Client: The target is a cyclophilin-like domain-containing protein from Bacteroidota, possibly just one domain of it.

Target sequence: MSILVLLVGFFTSPVSAQNHQENSKKMRLKITIGDTELMATLYDNATAKDLIAQLPLTVELEDYASNEKIFYPKPKLSTQGAPAGYDPSAGDITYYSPWGDIAIFYKDFKYSSGLVSVGKIDEADVKHLKFSGNKEAKFELVAE

Starting minibinder: QEEEEEEAERAAEILAKMIALLEERGDNFDEEDEEVREELKEEAAQLSLEEIDRLIELLREFAEKNEEFKRRKLGRGFHMLAMSVRDEKRQ

Modelled complex:
Amino acid sequence: MSILVLLVGFFTSPVSAQNHQENSKKMRLKITIGDTELMATLYDNATAKDLIAQLPLTVELEDYASNEKIFYPKPKLSTQGAPAGYDPSAGDITYYSPWGDIAIFYKDFKYSSGLVSVGKIDEADVKHLKFSGNKEAKFELVAE
Amino acid sequence: QEEEEEEAERAAEILAKMIALLEERGDNFDEEDEEVREELKEEAAQLSLEEIDRLIELLREFAEKNEEFKRRKLGRGFHMLAMSVRDEKRQ
């Protein structure tokens, strides 16, 4: 009944386009660190979907090598369909599958096998990742 | 067979050095340890592709059985370093 009503209402319009719009809508992520909020976009892949399924998360972001912030989601994320590796840029949200950590880059880094791209911090917000020490961060999905 | 045993032996020797270093330094690894990290990178770079693959597998297997090793920055750093060396050798 409801499906037929929906189809009749949009029968001559591209129904798959409407479904694609809903399914292709990028998932927006808000990361709160103290008084600062960062916005990011999560991609439509199996690894990113597994991360989304764990949200909201409050974690301690640890600095690694003055290049990235890391934390360890539990359980591990699926890498189904992921390429062998990835060449990250500043702002990339990635998953280092062999170690099971999310790695959010705030500097460019070289190609790394085992990295899976799952999202990207808005360019204007990347600067907010350049802090010393460990900080608590809240990750939550938000509607656009 | 003898080649495989030598490969396992060399990979295991480097893993033992990595574990010993981690036990010595704990969570105090930082930028000041760049010298140590470079030394281990040079040792790993001397490994063949098969030896570096074995080291990578040993590191992952050890981390699966040893949560303390997995959570320490040095453990993650050693694994990423080995992966980086392998990526360079495949070029």

Consultant: All structures and binding outcomes here come from computation, not experimental measurement.

Client: What does F62->A do to the binder?

Consultant: Predicted binding hardly changes, so the starting design stays the reference. Neither side chain at this helix 3 position keeps contact with the target, and the ring appears dispensable.

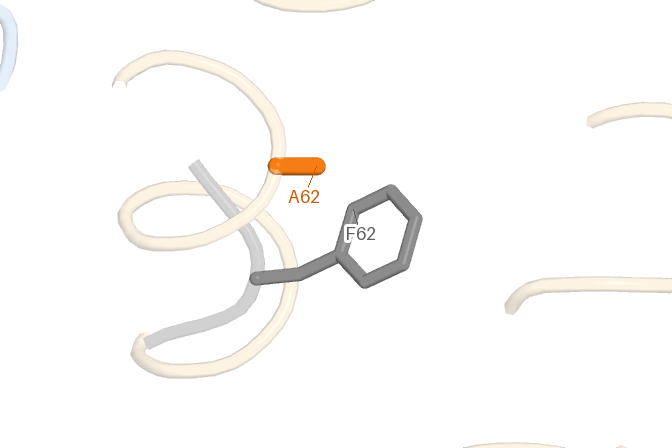
F62->A, with the old side chain gray and the new one orange; target residues, blue in these close-ups, are too distant to appear. In every panel, a dashed line is a polar contact in that particular model; a bond that most other predictions lack is treated as absent in the text.

Client: And R76->Y, in helix 5?

Consultant: The modelled interaction gets weaker, and we keep arginine. Binder R76 forms salt bridges with target E68 and D101 and lies against I70 and W99. Tyrosine has no positive charge to offer that acidic pair, a likely reason why the variant cannot be placed reliably.

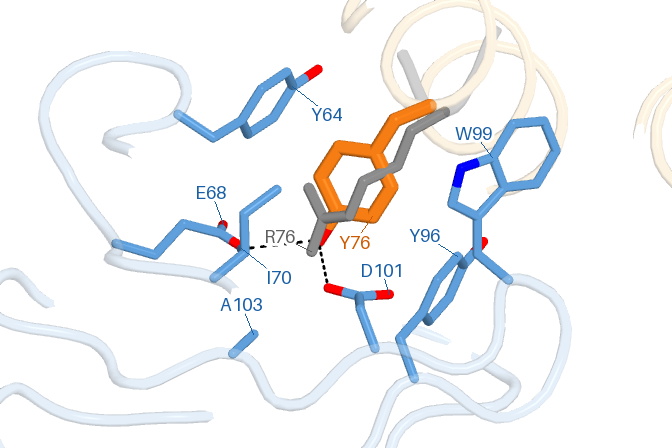
R76->Y among target residues including E68, I70, W99 and D101.

Client: How about G75->L with H79->Y, in the same helix?

Consultant: This variant is about as likely to bind, by the model, and neither mutation is kept. Leucine rests on target W99, which glycine only grazed. Tyrosine sits against target Y96, P98 and W99 but lacks histidine's hydrogen bond to Y96. Binder E31 and E32 gain contacts around target A65, while binder K70 loses its hold on W99. Gains and losses may cancel.

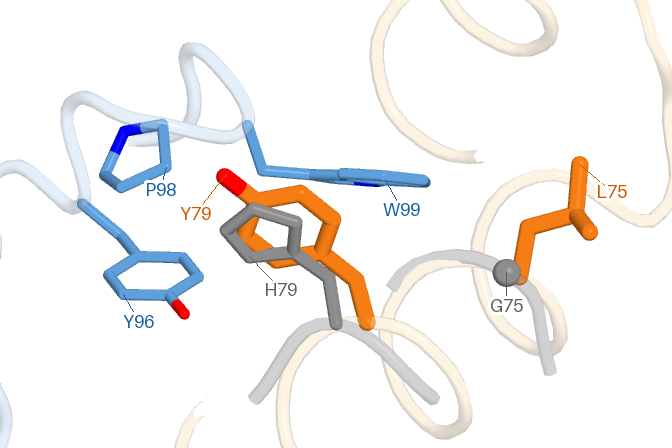
G75->L and H79->Y beside target Y96, P98 and W99.

Client: What about E34->R and A44->L, in helix 2?

Consultant: The pair is predicted to boost binding and becomes the reference. Neither position has a lasting target contact before or after, so the contacts don't explain the gain, and neither mutation can take sole credit.

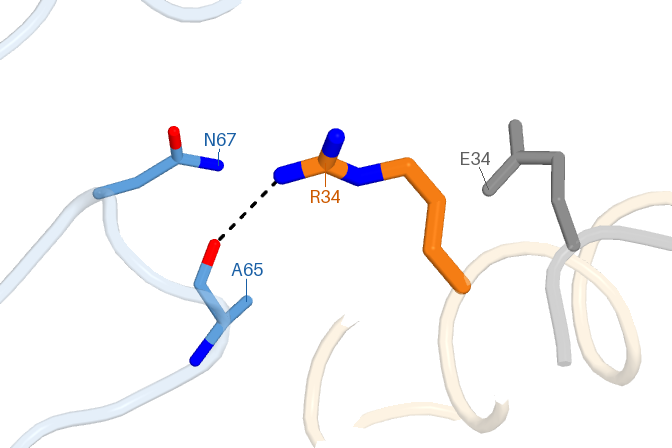
E34->R near target A65 and N67, with the old binder laid onto the new pose.

Client: Suppose we make L40->A and M83->N.

Consultant: That is expected to be a weaker binder, so the reference stands. Position 40, in helix 2, is off the interface either way. In helix 5, methionine leaned on target S113, whereas asparagine here only brushes Y96, which binder R76 now also contacts. Lost packing, at the interface or within the binder, could be responsible.

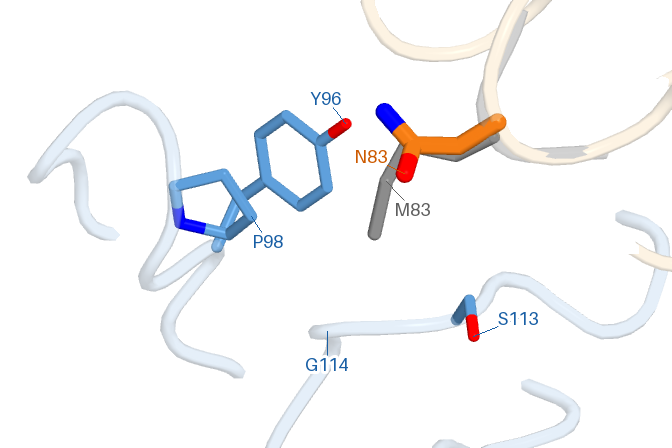
M83->N near target Y96, P98 and S113.

Client: What happens with L59->Y and K70->F?

Consultant: The modelled interaction gets much weaker, with no dependable pose, and both are dropped. Binder L59, in helix 3, only skimmed target W99. Binder K70, in helix 4, lay against target Y72 and W99, with a hydrogen bond from its own backbone to W99. Either new ring might crowd that area.

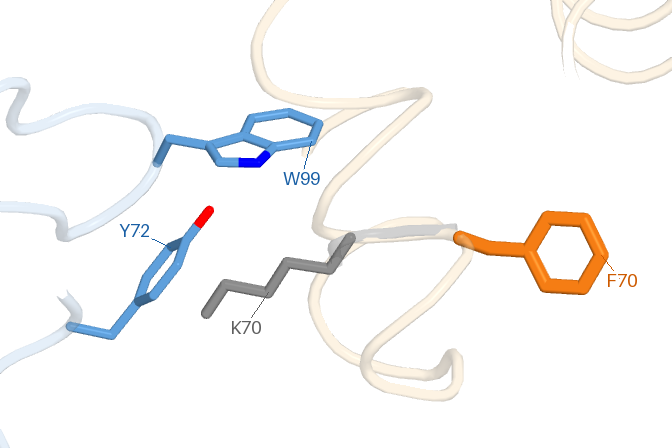
K70->F by target Y72 and W99, with the variant laid onto the earlier design's pose.

Client: And L59->I with R60->L, in helix 3?

Consultant: This variant is more likely to bind, by the model, and takes over as the reference. The old residues made only glancing contacts, L59 with target W99 and R60 with P98. Both new ones settle against W99, and binder H79 adds packing on target Y96. Branched nonpolar side chains plausibly suit the tryptophan's broad ring, though their separate contributions are unknown.

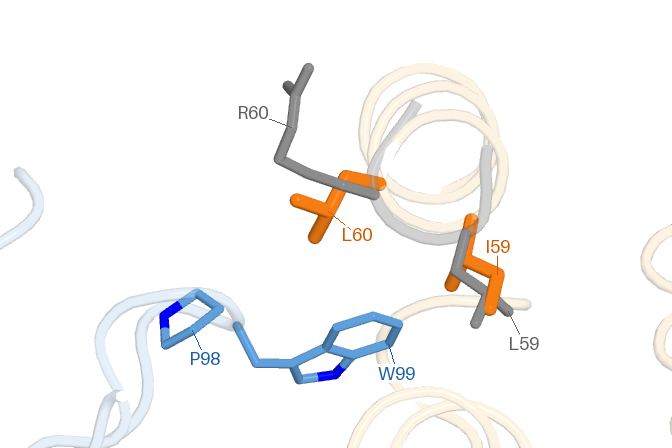
L59->I and R60->L beside target P98 and W99.

Client: What does E35->R do alone?

Consultant: It is predicted to boost binding and joins the reference. Neither residue at this helix 2 position holds a target contact, but binder F29, in a loop, now meets target Y64. The effect may be indirect, through the loop's placement or the binder's overall charge.

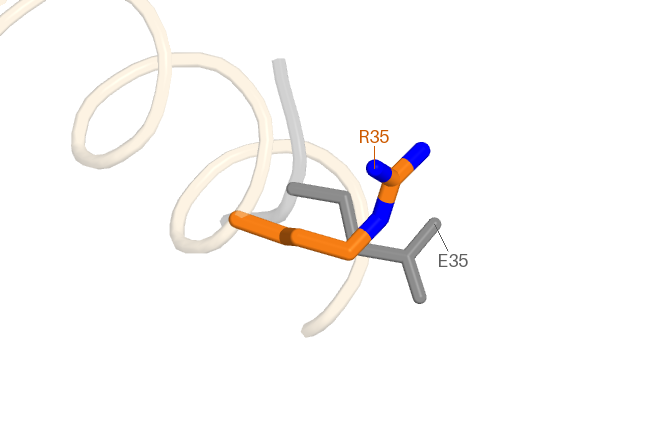
E35->R, with no target residue near enough to draw.

Client: And R37->L, in that helix too?

Consultant: The modelled interaction gets stronger, so the reference takes this mutation as well. Arginine only brushed target Y64, and leucine has no persistent target contact. The contacts leave the gain unexplained.

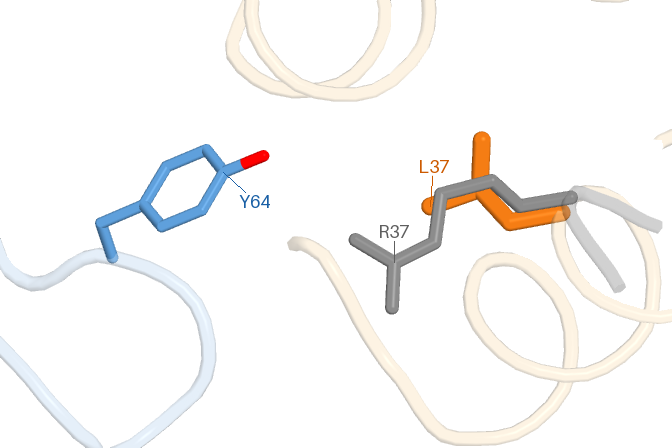
R37->L near target Y64.

Client: How do F69->L and R71->K fare, in helix 4?

Consultant: They are predicted to diminish binding sharply and are left out. Binder F69 rested on target W99, and R71 on target Y72, albeit near the like-charged K74. Neither replacement maintains a contact, and binder D87 loses its hydrogen bond to the backbone of target S113. These conservative swaps seem to sacrifice useful packing.

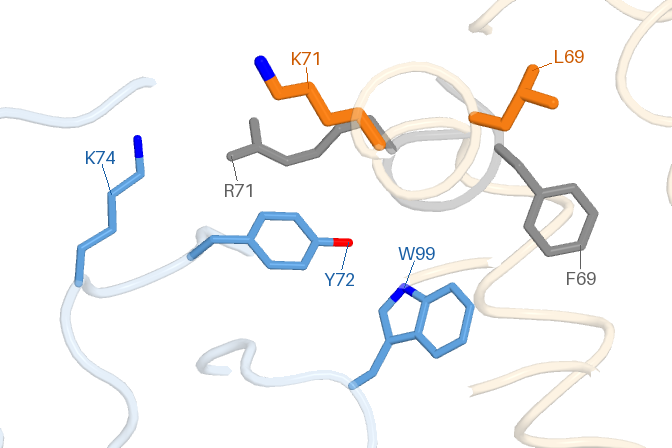
F69->L and R71->K with target Y72, K74 and W99.

Client: What if G75->L is combined with M83->N?

Consultant: We get what is expected to be a far weaker binder, and the reference holds. Leucine reaches target W99, but binder F69 loses its packing there, K70 loses a hydrogen bond to W99's backbone, and R76 leaves target I70. Asparagine just grazes target Y96 and S113. New contacts, including a salt bridge from binder K73 to target E62, apparently don't compensate.

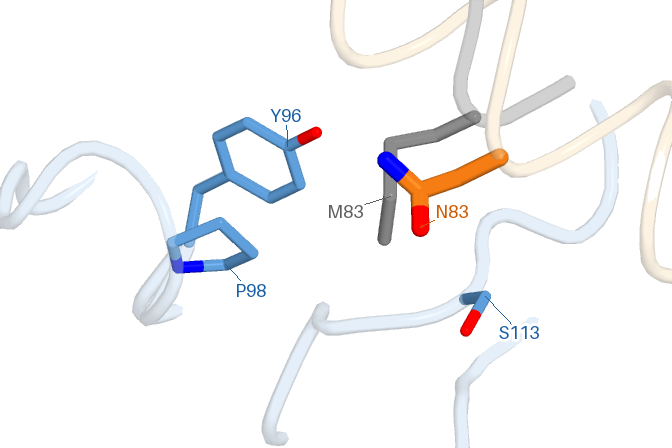
M83->N beside target Y96, P98 and S113.

Client: What about L60->F and A63->K, in helix 3?

Consultant: The modelled interaction stays about level, so neither is adopted. Phenylalanine lies on target P98, whereas leucine lay on W99. Lysine keeps alanine's W99 contact and hydrogen bonds to P98's backbone, but approaches the positive target K76. Binder K70 and R71 give up contacts while binder K73 and R76 gain some, which looks like an even trade.

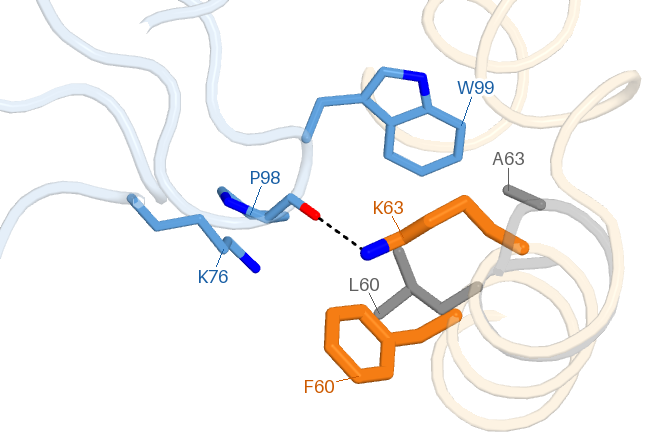
L60->F and A63->K near target K76, P98 and W99.

Client: And I52->V together with M83->N?

Consultant: This pair is predicted to boost binding and forms the new reference. Position 52, in helix 3, stays clear of the target. Where methionine simply packed, asparagine now hydrogen bonds to target Y96 and to both the side chain and backbone of S113. Binder D87 also gains contact with target Y111. The earlier N83 variants lacked those bonds, so the amide probably helps only when its surroundings position it well. Valine's share is unresolved.

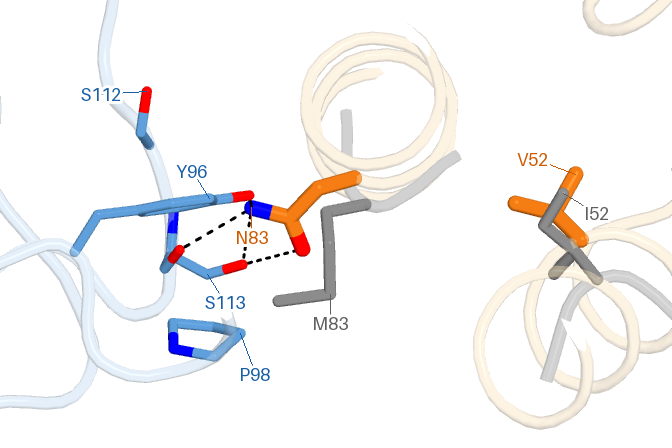
I52->V and M83->N, with target Y96, P98, S112 and S113.

Client: What comes of D33->S with G75->L?

Consultant: The variant is far less likely to bind, by the model, and is set aside. Position 33, in helix 2, has no regular target partner in either form. Leucine again presses on target W99, while binder F69 comes off W99, R76 off target I70 and H79 loses its packing on Y96. The added bulk may displace its neighbours, though serine could contribute to the loss.

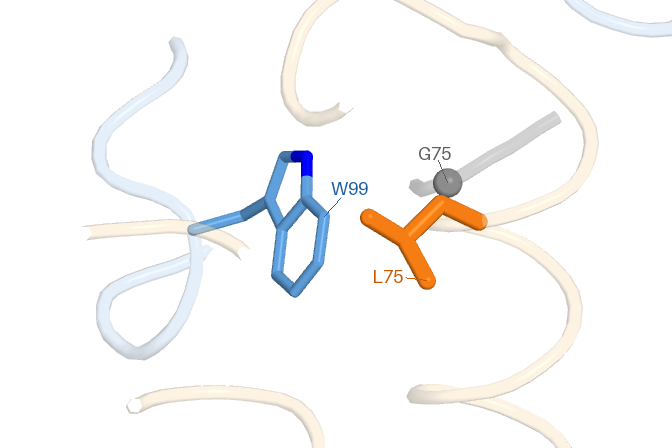
G75->L next to target W99.

Client: How about E3->V and K65->E?

Consultant: Expected binding is essentially unchanged, as is the reference. These positions, in helices 1 and 3, make no sustained target contact before or after, which fits their tolerating the changes in charge.

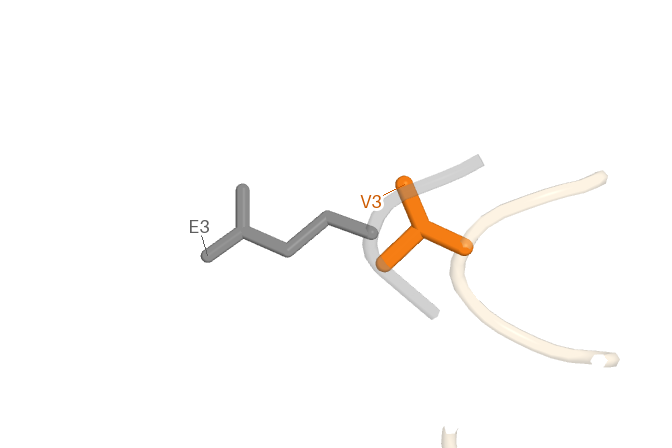
E3->V, with no target residue within drawing range.

Client: And L40->A paired with G75->L?

Consultant: The modelled interaction gets much weaker, so we discard both. Position 40 remains off the interface. Leucine contacts target W99 as binder L60 and F69 lose their packing on it and K70 loses its bond to that residue's backbone. Binder K73 and R76 gain contacts with target E62 and Y96, respectively. G75->L is never tested alone, but all three variants where it accompanies losing F69's contact fall steeply. The one with H79->Y keeps that contact and holds level.

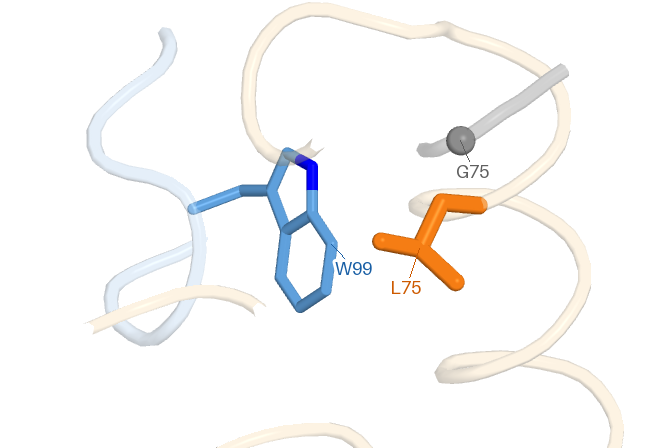
G75->L alongside target W99.

Client: What do E61->K and F69->L do?

Consultant: They are predicted to diminish binding, and the reference stays. Position 61, in helix 3, has no stable target contact either way. Leucine at 69 again fails to reach target W99, and binder D27 comes near the similarly negative target E62. Both F69->L variants decline, suggesting that the aromatic ring matters.

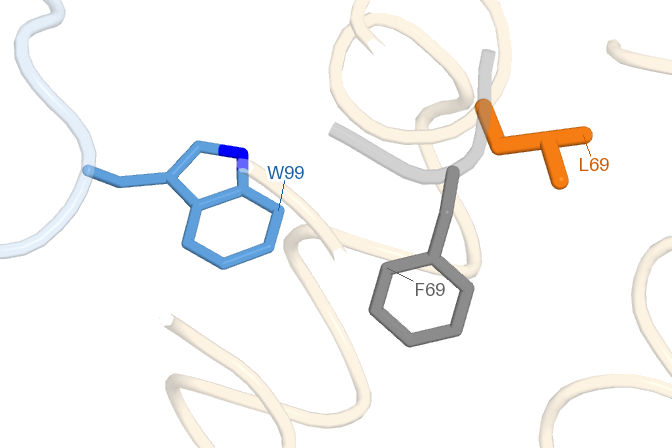
F69->L near target W99.

Client: And R76->F with N83->L, in helix 5?

Consultant: This is expected to be a much weaker binder, with no trustworthy pose, and is not kept. Phenylalanine cannot form arginine's salt bridges to target E68 and D101, and leucine's side chain cannot hydrogen bond to Y96 or S113. The two costs can't be separated, but the result agrees with R76->Y.

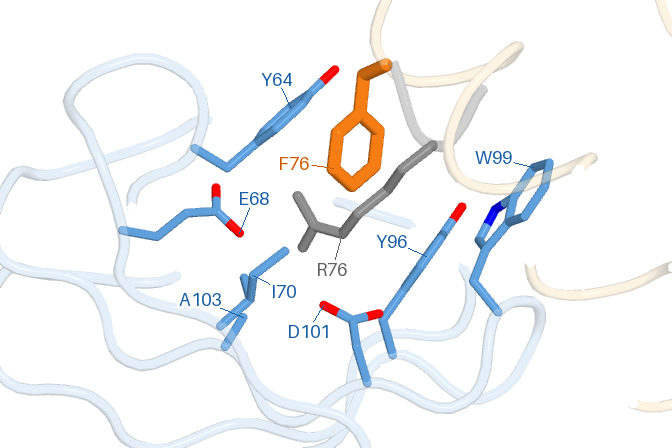
R76->F among target residues including Y64, E68, W99 and D101.

Client: Which design comes out best overall?

Consultant: The reference established by I52->V and M83->N, which also carries E34->R, E35->R, R37->L, A44->L, L59->I and R60->L. It is expected to be a far stronger binder than the start, and its interface is modelled with confidence.

Final sequence: QEEEEEEAERAAEILAKMIALLEERGDNFDEEDRRVLEELKEELAQLSLEEVDRLIELILEFAEKNEEFKRRKLGRGFHMLANSVRDEKRQ

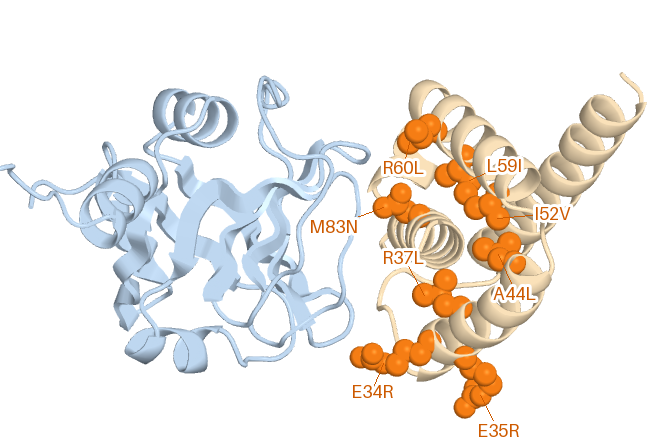
The final complex, with the target pale blue, the binder pale orange and side chains that differ from the start as orange spheres.

Client: So what does this target want from a binder?

Consultant: The predictions favor a close-fitting nonpolar surround for target W99: branched side chains at binder 59 and 60, alanine at 63 and an aromatic ring at 69, with K70 adding packing and hydrogen bonds. Glycine is the safer choice at 75, where leucine tends to gain its contact at other residues' expense.

They also favor arginine at binder 76, facing target E68 and D101. Further along helix 5, binder H79, a well-placed N83 and D87 supply hydrogen bonds to target Y96 and S113, while binder S84 and E88 engage target K110. Target Y64 takes packing from binder F29, K73 and M80, and in the final model binder R34 hydrogen bonds to target A65 and S66. Binder R35 and L37 improve predicted binding without steady contacts of their own, so positions beside the interface deserve attention.

The predictions argue against aromatic replacements for binder R76, leucine at 69, and large rings at 59 and 70 together. An added contact with target W99 seems worthwhile only when the existing ones survive.